# Minibinder design against the Ilumatobacter ribonuclease P protein component

The target is the ribonuclease P protein component from Ilumatobacter.

Target sequence: MIQRIHGRHAFSTLSRDGRRIRRSSLWCSWCPQPSSNATRVAYSIGRACGPAVTRNRLRRRLREIVRHLDQREPLPPGLLLIGAKPTATELTFDQLRTEIEQLLRAATSTPTST

Starting binder: MSREEREEYKEELRELLAEIIARENGDEEEGADQAEFFAGLIASGNPDDAEFGFMYVYGDLTEEEKRALEEAREDSERYAELMIEFLERLLQ

Structure prediction before any mutation:
């Protein structure tokens, strides 16, 4: 189940404890919460990505891709912040989907033990 | 940089970032809260994390400002000081 992130504490947890993954146009921070019942997601799309119309379109595309992937294979419980670099607005839908798949696979499938 | 000094920079950065995000965003709850993430990264003392810290305002900085941050990426105190200065300019 996809929900929104609420509260400063969640974002502090993401900066302190999150695993950060970068690709060419997107990045994420992921902090697993196995005792939670939800995957909580936020999107960071700053002015570097263009005017409000462009940023809102990109946010909608990212949200739809994440929702689709969660429907196919439920994301594990945790906090997820997905951010866009300025070049993300130049990607096709298929390119965005590929990067999101790579980000989520890298972020959520890695062992946590030393 | 001392732990107390780092926390002071972090809080100042958070306040400035929260104001910038709120001006751009109709969803002030998510906006102000996101500032916590970026401020924590900028003030962390980790140069890889600092790169994430300025991404939100990247397009609002001048090329000279971007260069100064890149040159300071290994100096967390200088980096935080520069970011405060640049964020204050954006809020003028």
């Amino acid at each position: 189940m996809i929900q929104r992130i609420h509260g400063r504490h969640a974002f502090s947890t993401l900066s302190r404890d999150g695993r950060r993954i970068r690709r060419s146009s997107l990045w994420c921070s992921w902090c697993p919460q196995p005792s939670s019942n939800a995957t909580r997601v936020a999107y960071s799309i700053g002015r570097a990505c263009g005017p409000a119309v462009t940023r809102n379109r990109l946010r909608r595309r990212l949200r739809e891709i994440v929702r689709h992937l969660d429907q196919r294979e439920p994301l594990p419980p945790g906090l997820l912040l997905i951010g866009a670099k300025p070049t993300a607005t130049e990607l096709t839908f298929d390119q965005l989907r590929t990067e999101i798949e790579q980000l989520l696979r890298a972020a959520t499938s890695t062992p946590t033990s030393t | 940089m001392s732990r107390e000094e780092r926390e002071e920079y972090k809080e100042e950065l958070r306040e400035l970032l929260a104001e910038i995000i709120a001006r751009e965003n109709g969803d002030e709850e998510e906006g102000a809260d996101q500032a916590e993430f970026f401020a924590g990264l900028i003030a962390s003392g980790n140069p890889d994390d600092a790169e994430f810290g300025f991404m939100y305002v990247y397009g609002d900085l001048t090329e000279e400002e971007k260069r100064a941050l890149e040159e300071a990426r290994e100096d967390s105190e200088r980096y935080a000081e520069l970011m405060i200065e640049f964020l204050e300019r954006l809020l003028q």

All structures and binding outcomes here are computed predictions, not measurements.

## 1. Lysine in place of Arg14

Lysine in place of Arg14 is predicted to leave the binder about as potent as the template, the best design so far (here, the starting binder). In helix 1, Arg14 lies against the like-charged target Arg8, whereas lysine makes no steady contact. Reduced repulsion may offset the lost packing. The template stays.

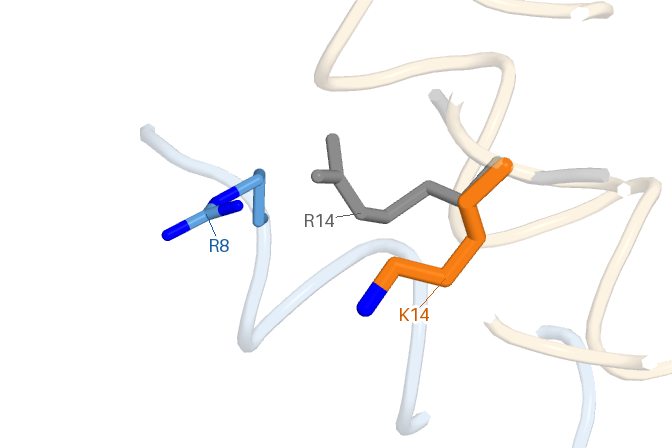
Lysine in place of binder Arg14 near target Arg8, with the old side chain gray, the new one orange and target residues blue. The close-ups each come from a single predicted structure, whose polar contacts are dashed; some don't hold up in repeat predictions, and the text doesn't count them.

## 2. Aspartate in place of Glu24

With aspartate in place of Glu24, predicted recognition of the target improves over the template. The shorter helix 1 residue still touches target Arg47, loses the salt bridge to it, and gains a backbone hydrogen bond with target Arg55. This exchange does not clearly explain the gain. The mutant becomes the template.

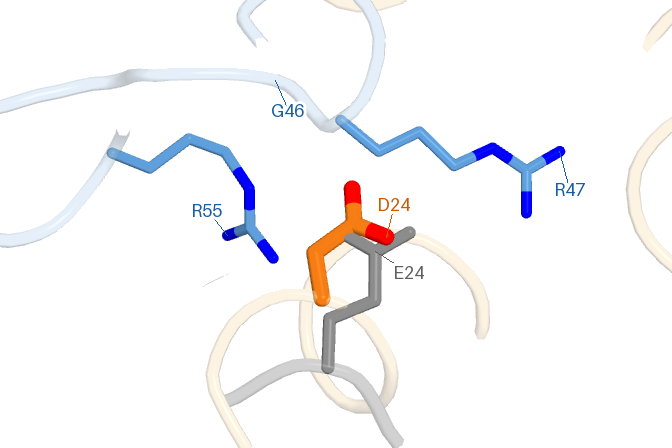
Aspartate in place of binder Glu24, with target Gly46, Arg47 and Arg55.

## 3. Changes at Leu41, Phe52 and Tyr56

The binder bearing glutamate in place of Leu41, methionine in place of Phe52 and phenylalanine in place of Tyr56 is predicted to fall far short of the template. Position 41, in helix 2, trades packing for a hydrogen bond to target Ser15 and a salt bridge to target Arg20. The two helix 3 positions keep their partners. Lost hydrophobic packing could be responsible, but no change is isolated, and none is kept.

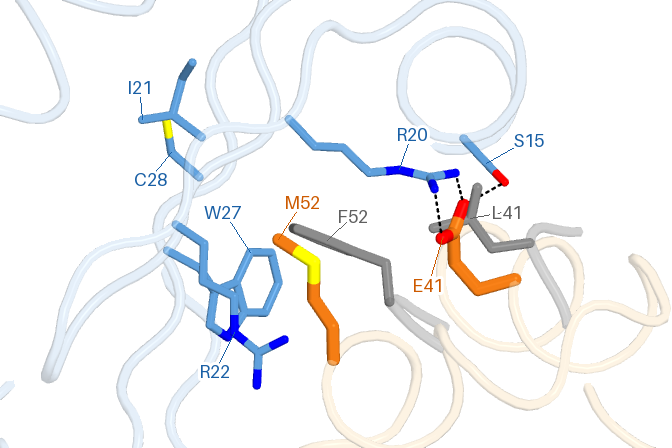
Methionine in place of binder Phe52 and glutamate in place of Leu41, near target Ser15, Arg20, Arg22 and Trp27.

## 4. Isoleucine in place of Phe37

According to the prediction, the mutant with isoleucine in place of Phe37 binds far worse than the template. From helix 2, Phe37 nestles among target Phe11, Leu14, Ser15, Trp27, Ser29 and Leu81. Isoleucine no longer reaches Trp27 or Ser29, suggesting that this largely hydrophobic pocket favors the ring's length and shape. Phe37 stays.

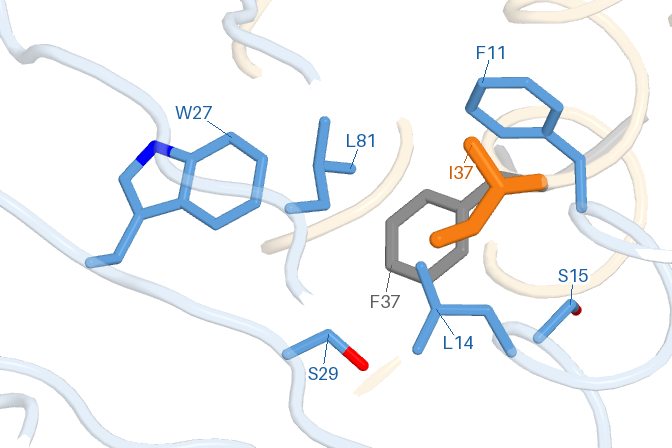
Isoleucine in place of binder Phe37, among target Phe11, Leu14, Trp27 and Ser29.

## 5. Glutamine in place of Asp33

With glutamine in place of Asp33, the modelled binder appears roughly to match the template. Asp33, in helix 2, hydrogen-bonds to the backbone of target Gly7 and Arg8. Glutamine gives up those bonds but rests against both residues and target Phe11, which may compensate. The change is not kept.

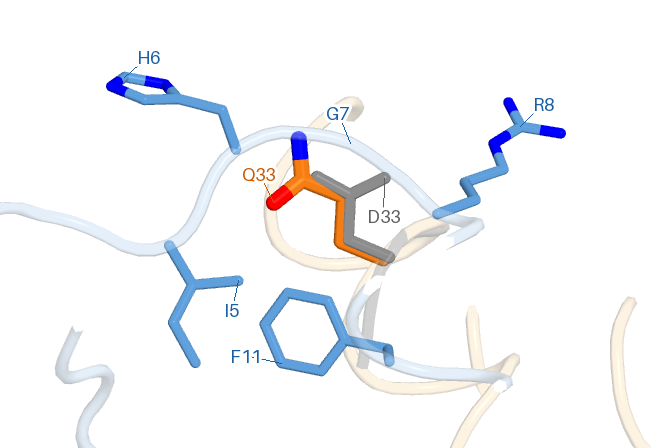
Glutamine in place of binder Asp33, beside target Gly7, Arg8 and Phe11.

## 6. Changes at Asp33, Asp49 and Met55

Assessed for binding, the mutant with arginine in place of Asp33, leucine in place of Asp49 and glutamate in place of Met55 is predicted to be far weaker than the template. Position 33 loses its hydrogen bonds and brings positive charge beside target Arg8. In helix 3, position 49 loses its salt bridge to target Arg20, and position 55 lets go of target Trp27 and Lys85. A poorer charge match is plausible, though the effects cannot be separated. The template stays.

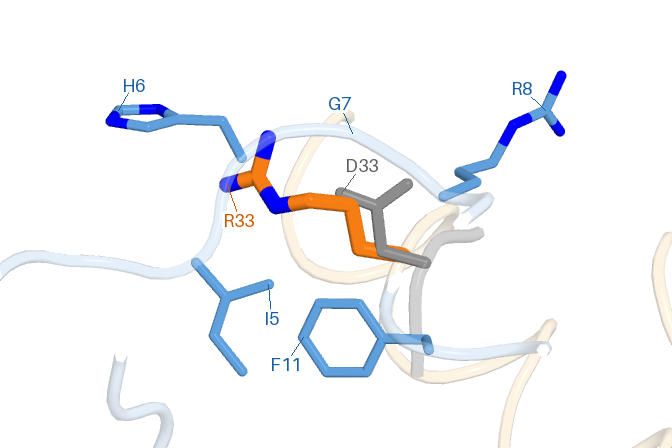
Arginine in place of binder Asp33, beside target His6, Gly7, Arg8 and Phe11.

## 7. Arginine in place of Tyr56

Arginine in place of Tyr56 is predicted to make the binder more potent than the template. The helix 3 tyrosine leans on target Gly46, whereas arginine hydrogen-bonds to target Ser44, taking over from binder Gln34. Binder Met55 also reaches target Arg22, and binder Asp60 bonds to the backbone of target Ala48, so the gain may reflect a wider adjustment of this helix. This mutant is the new template.

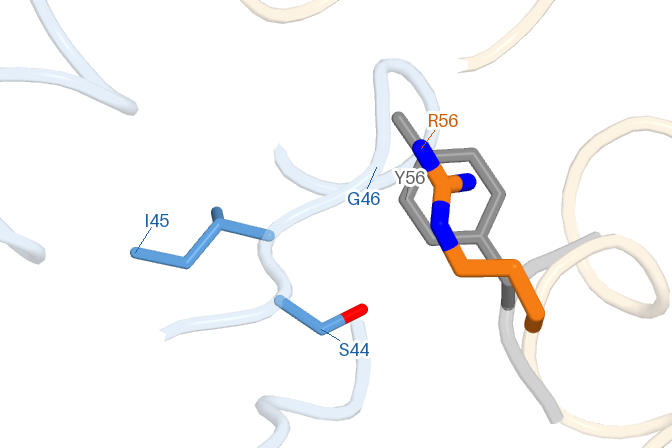
Arginine in place of binder Tyr56, with target Ser44, Ile45 and Gly46.

## 8. Tyrosine in place of Arg23

In the mutant with tyrosine in place of Arg23, computed recognition is about equal to the template's. Either side chain only grazes target Arg47 from helix 1, which probably explains the indifference. Arg23 stays.

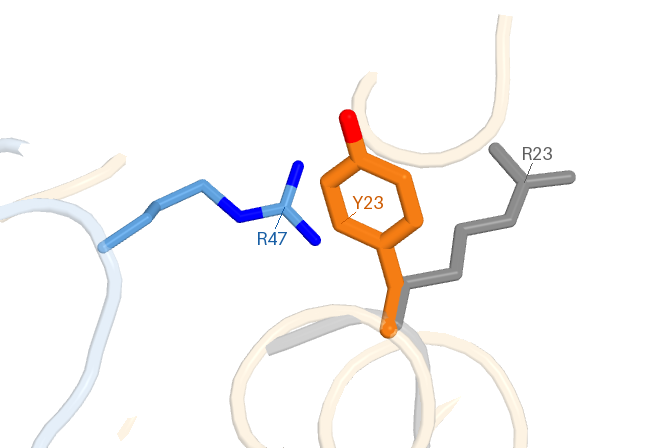
Tyrosine in place of binder Arg23, near target Arg47.

## 9. Tyrosine in place of Phe52

The binder bearing tyrosine in place of Phe52 is expected to perform much like the template. Both rings lie against target Arg20, Arg22 and Trp27, and the added hydroxyl finds no hydrogen-bond partner on the target. The template is unchanged.

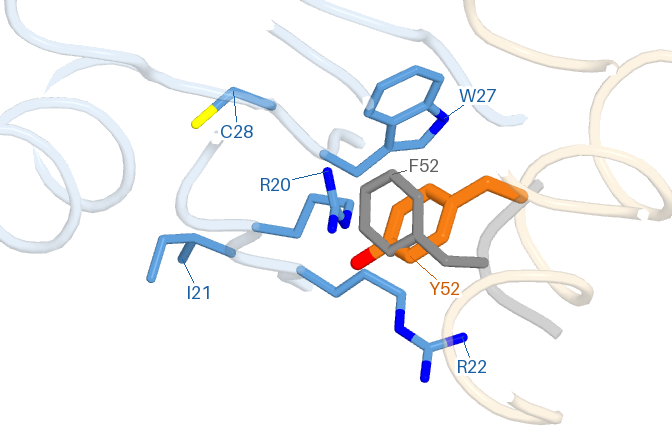
Tyrosine in place of binder Phe52, with target Arg20, Arg22 and Trp27.

## 10. Lysine in place of Phe37

According to the prediction, the mutant with lysine in place of Phe37 binds far worse than the template. No reliable bound arrangement emerges, so its contacts are unknown. Burying a charge in the ring's pocket is presumably costly. The change is dropped.

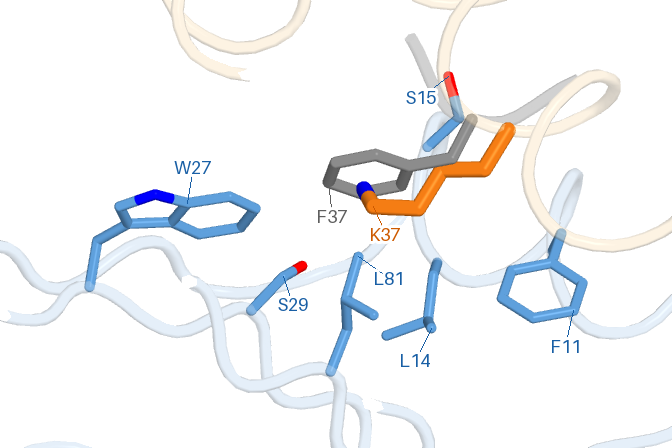
Lysine in place of binder Phe37, with target Phe11, Leu14, Trp27 and Leu81.

## 11. Phenylalanine in place of Leu41

With phenylalanine in place of Leu41, the modelled binder appears to trail the template by a wide margin. The new residue still touches target Ser15 and adds a backbone hydrogen bond there, but loses contact with target Arg20. Binder Glu51 also loses its salt bridge to target Arg22. The ring may fit this spot less well than leucine, which stays.

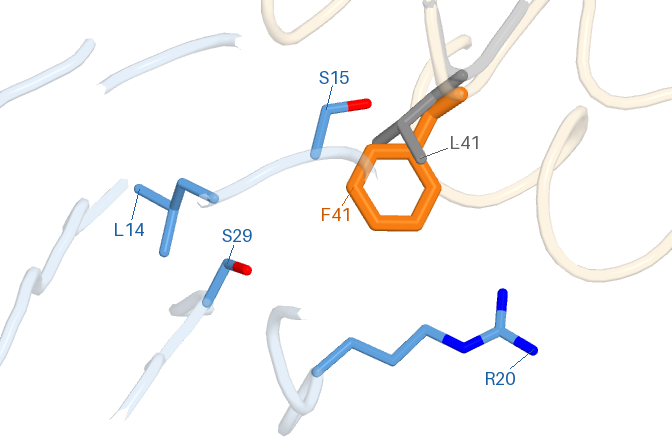
Phenylalanine in place of binder Leu41, near target Ser15 and Arg20.

## 12. Serine in place of Phe37

When binding is computed for serine in place of Phe37, the mutant binds less strongly than the template. Within the pocket, serine reaches only target Phe11, touching it and hydrogen-bonding to its backbone. New salt bridges from binder Asp27 and Glu30 to target Arg4 may explain why the loss is smaller than with isoleucine. Phe37 is retained.

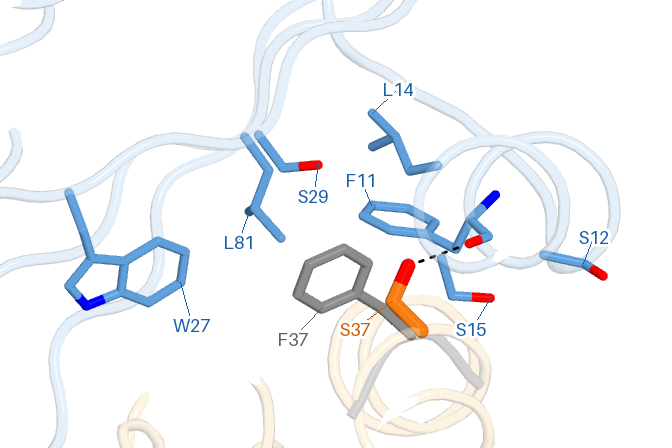
Serine in place of binder Phe37, with target Phe11, Ser15, Trp27 and Leu81.

## 13. Changes at Asp24, Glu30 and Phe37

Glutamate in place of Asp24, alanine in place of Glu30 and leucine in place of Phe37 are together predicted to render the binder far less potent than the template. Position 24, which in this template has a salt bridge to target Arg47, keeps it, and position 30 in helix 2 remains peripheral. Leucine, like isoleucine, misses target Trp27 and Ser29, making it a likely but unproven cause. None is kept.

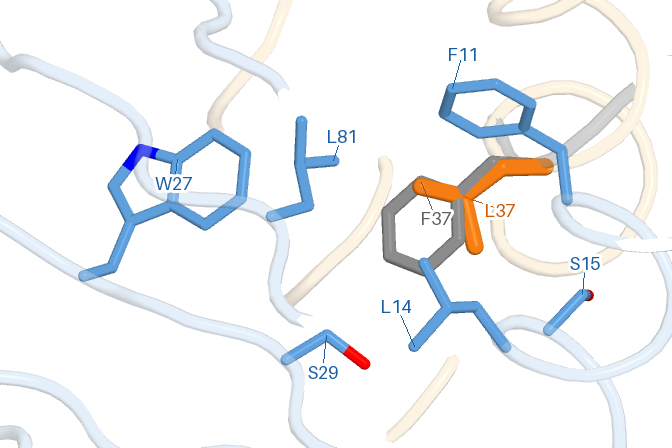
Leucine in place of binder Phe37, among target Phe11, Leu14, Trp27 and Ser29.

## 14. Proline in place of Leu90

With proline in place of Leu90, predicted recognition is poorer than in the template. Leu90, in helix 5, only brushes target Arg47, and proline makes no lasting contact. The contacts explain little, though proline may disturb the helix. Leu90 stays.

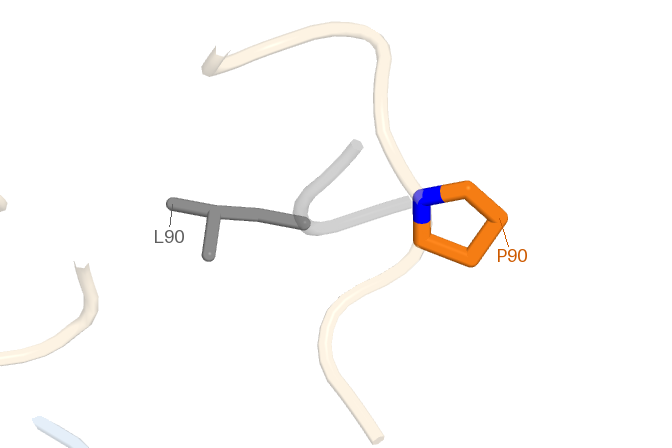
Proline in place of binder Leu90, with no target residue near enough to show.

## 15. Changes at Gly31, Phe54 and Asp60

The binder bearing alanine in place of Gly31, alanine in place of Phe54 and leucine in place of Asp60 is predicted to outperform the template. Positions 31 (helix 2) and 54 (helix 3) have no steady target contact before or after. Position 60, in helix 3, swaps a hydrogen bond to the backbone of target Ala48 for packing against target Arg47 and Ala48. That packing may help, as may alanine's greater helix preference over glycine, but credit cannot be assigned. All three enter the template.

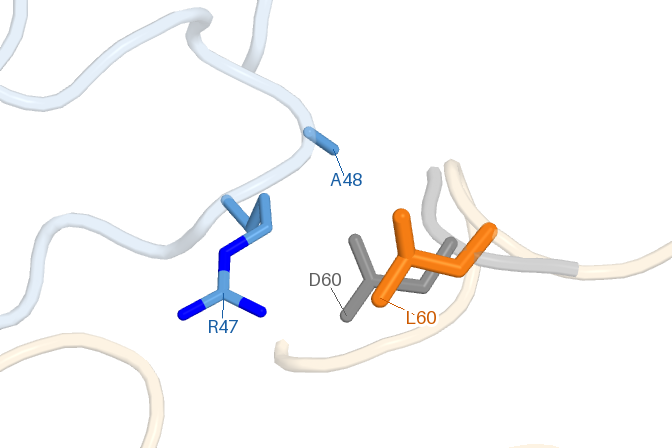
Leucine in place of binder Asp60, with target Arg47 and Ala48.

## 16. Glutamate in place of Asp24

According to the prediction, the mutant with glutamate in place of Asp24 binds about as well as the template. Both acids touch target Gly46 and Arg47 and make backbone hydrogen bonds with target Arg47 and Arg55, although glutamate lacks the Arg47 salt bridge. Aspartate's earlier advantage therefore seems to depend on the surrounding sequence. Asp24 stays.

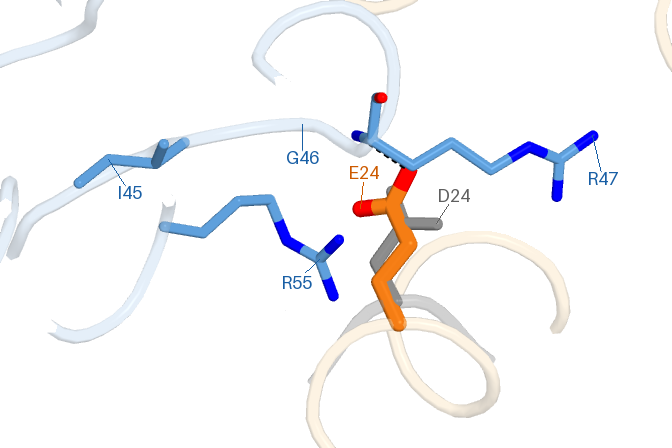
Glutamate in place of binder Asp24, with target Gly46, Arg47 and Arg55.

## The final design

The best design is mutant 15, which differs from the start by Asp24, Ala31, Ala54, Arg56 and Leu60. It is predicted to bind far better than the starting binder, with a confidently modelled interface.

Final binder: MSREEREEYKEELRELLAEIIARDNGDEEEAADQAEFFAGLIASGNPDDAEFGAMRVYGLLTEEEKRALEEAREDSERYAELMIEFLERLLQ

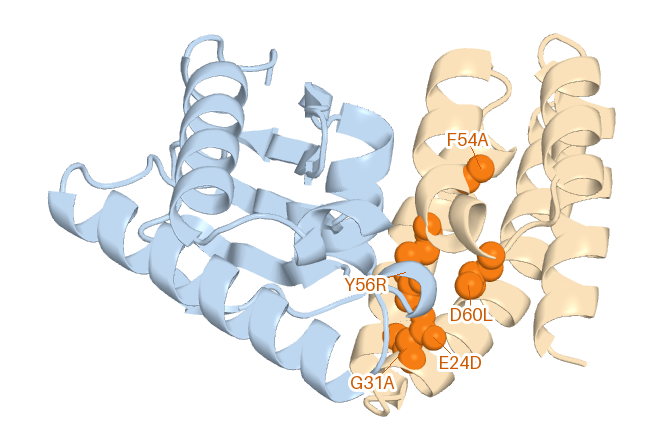
The final complex, with the target pale blue, the binder pale orange and side chains that differ from the start as orange spheres.

## What this target wants

The predictions favor a hydrophobic center: phenylalanine at binder position 37 in the pocket lined by target Phe11, Leu14, Trp27 and Leu81, and leucine at 41 against target Ser15 and Arg20. Phenylalanine or tyrosine serves at 52, against target Arg20, Arg22 and Trp27.

Around this center, the favored design sets acids against target arginines: Asp24 by Arg47, Glu30 by Arg4, Glu36 by Arg8 and Asp49 by Arg20. Either acid suits binder position 24 in the final design, and position 33 tolerates glutamine as well as aspartate. Despite the target's positive charge, arginine is favored at 56, where it hydrogen-bonds to target Ser44. Leucine at 60 is supported only together with alanines at 31 and 54.

The predictions argue against aliphatic, small or charged replacements for binder Phe37, phenylalanine at 41, proline at 90, and the combination of Arg33, Leu49 and Glu55.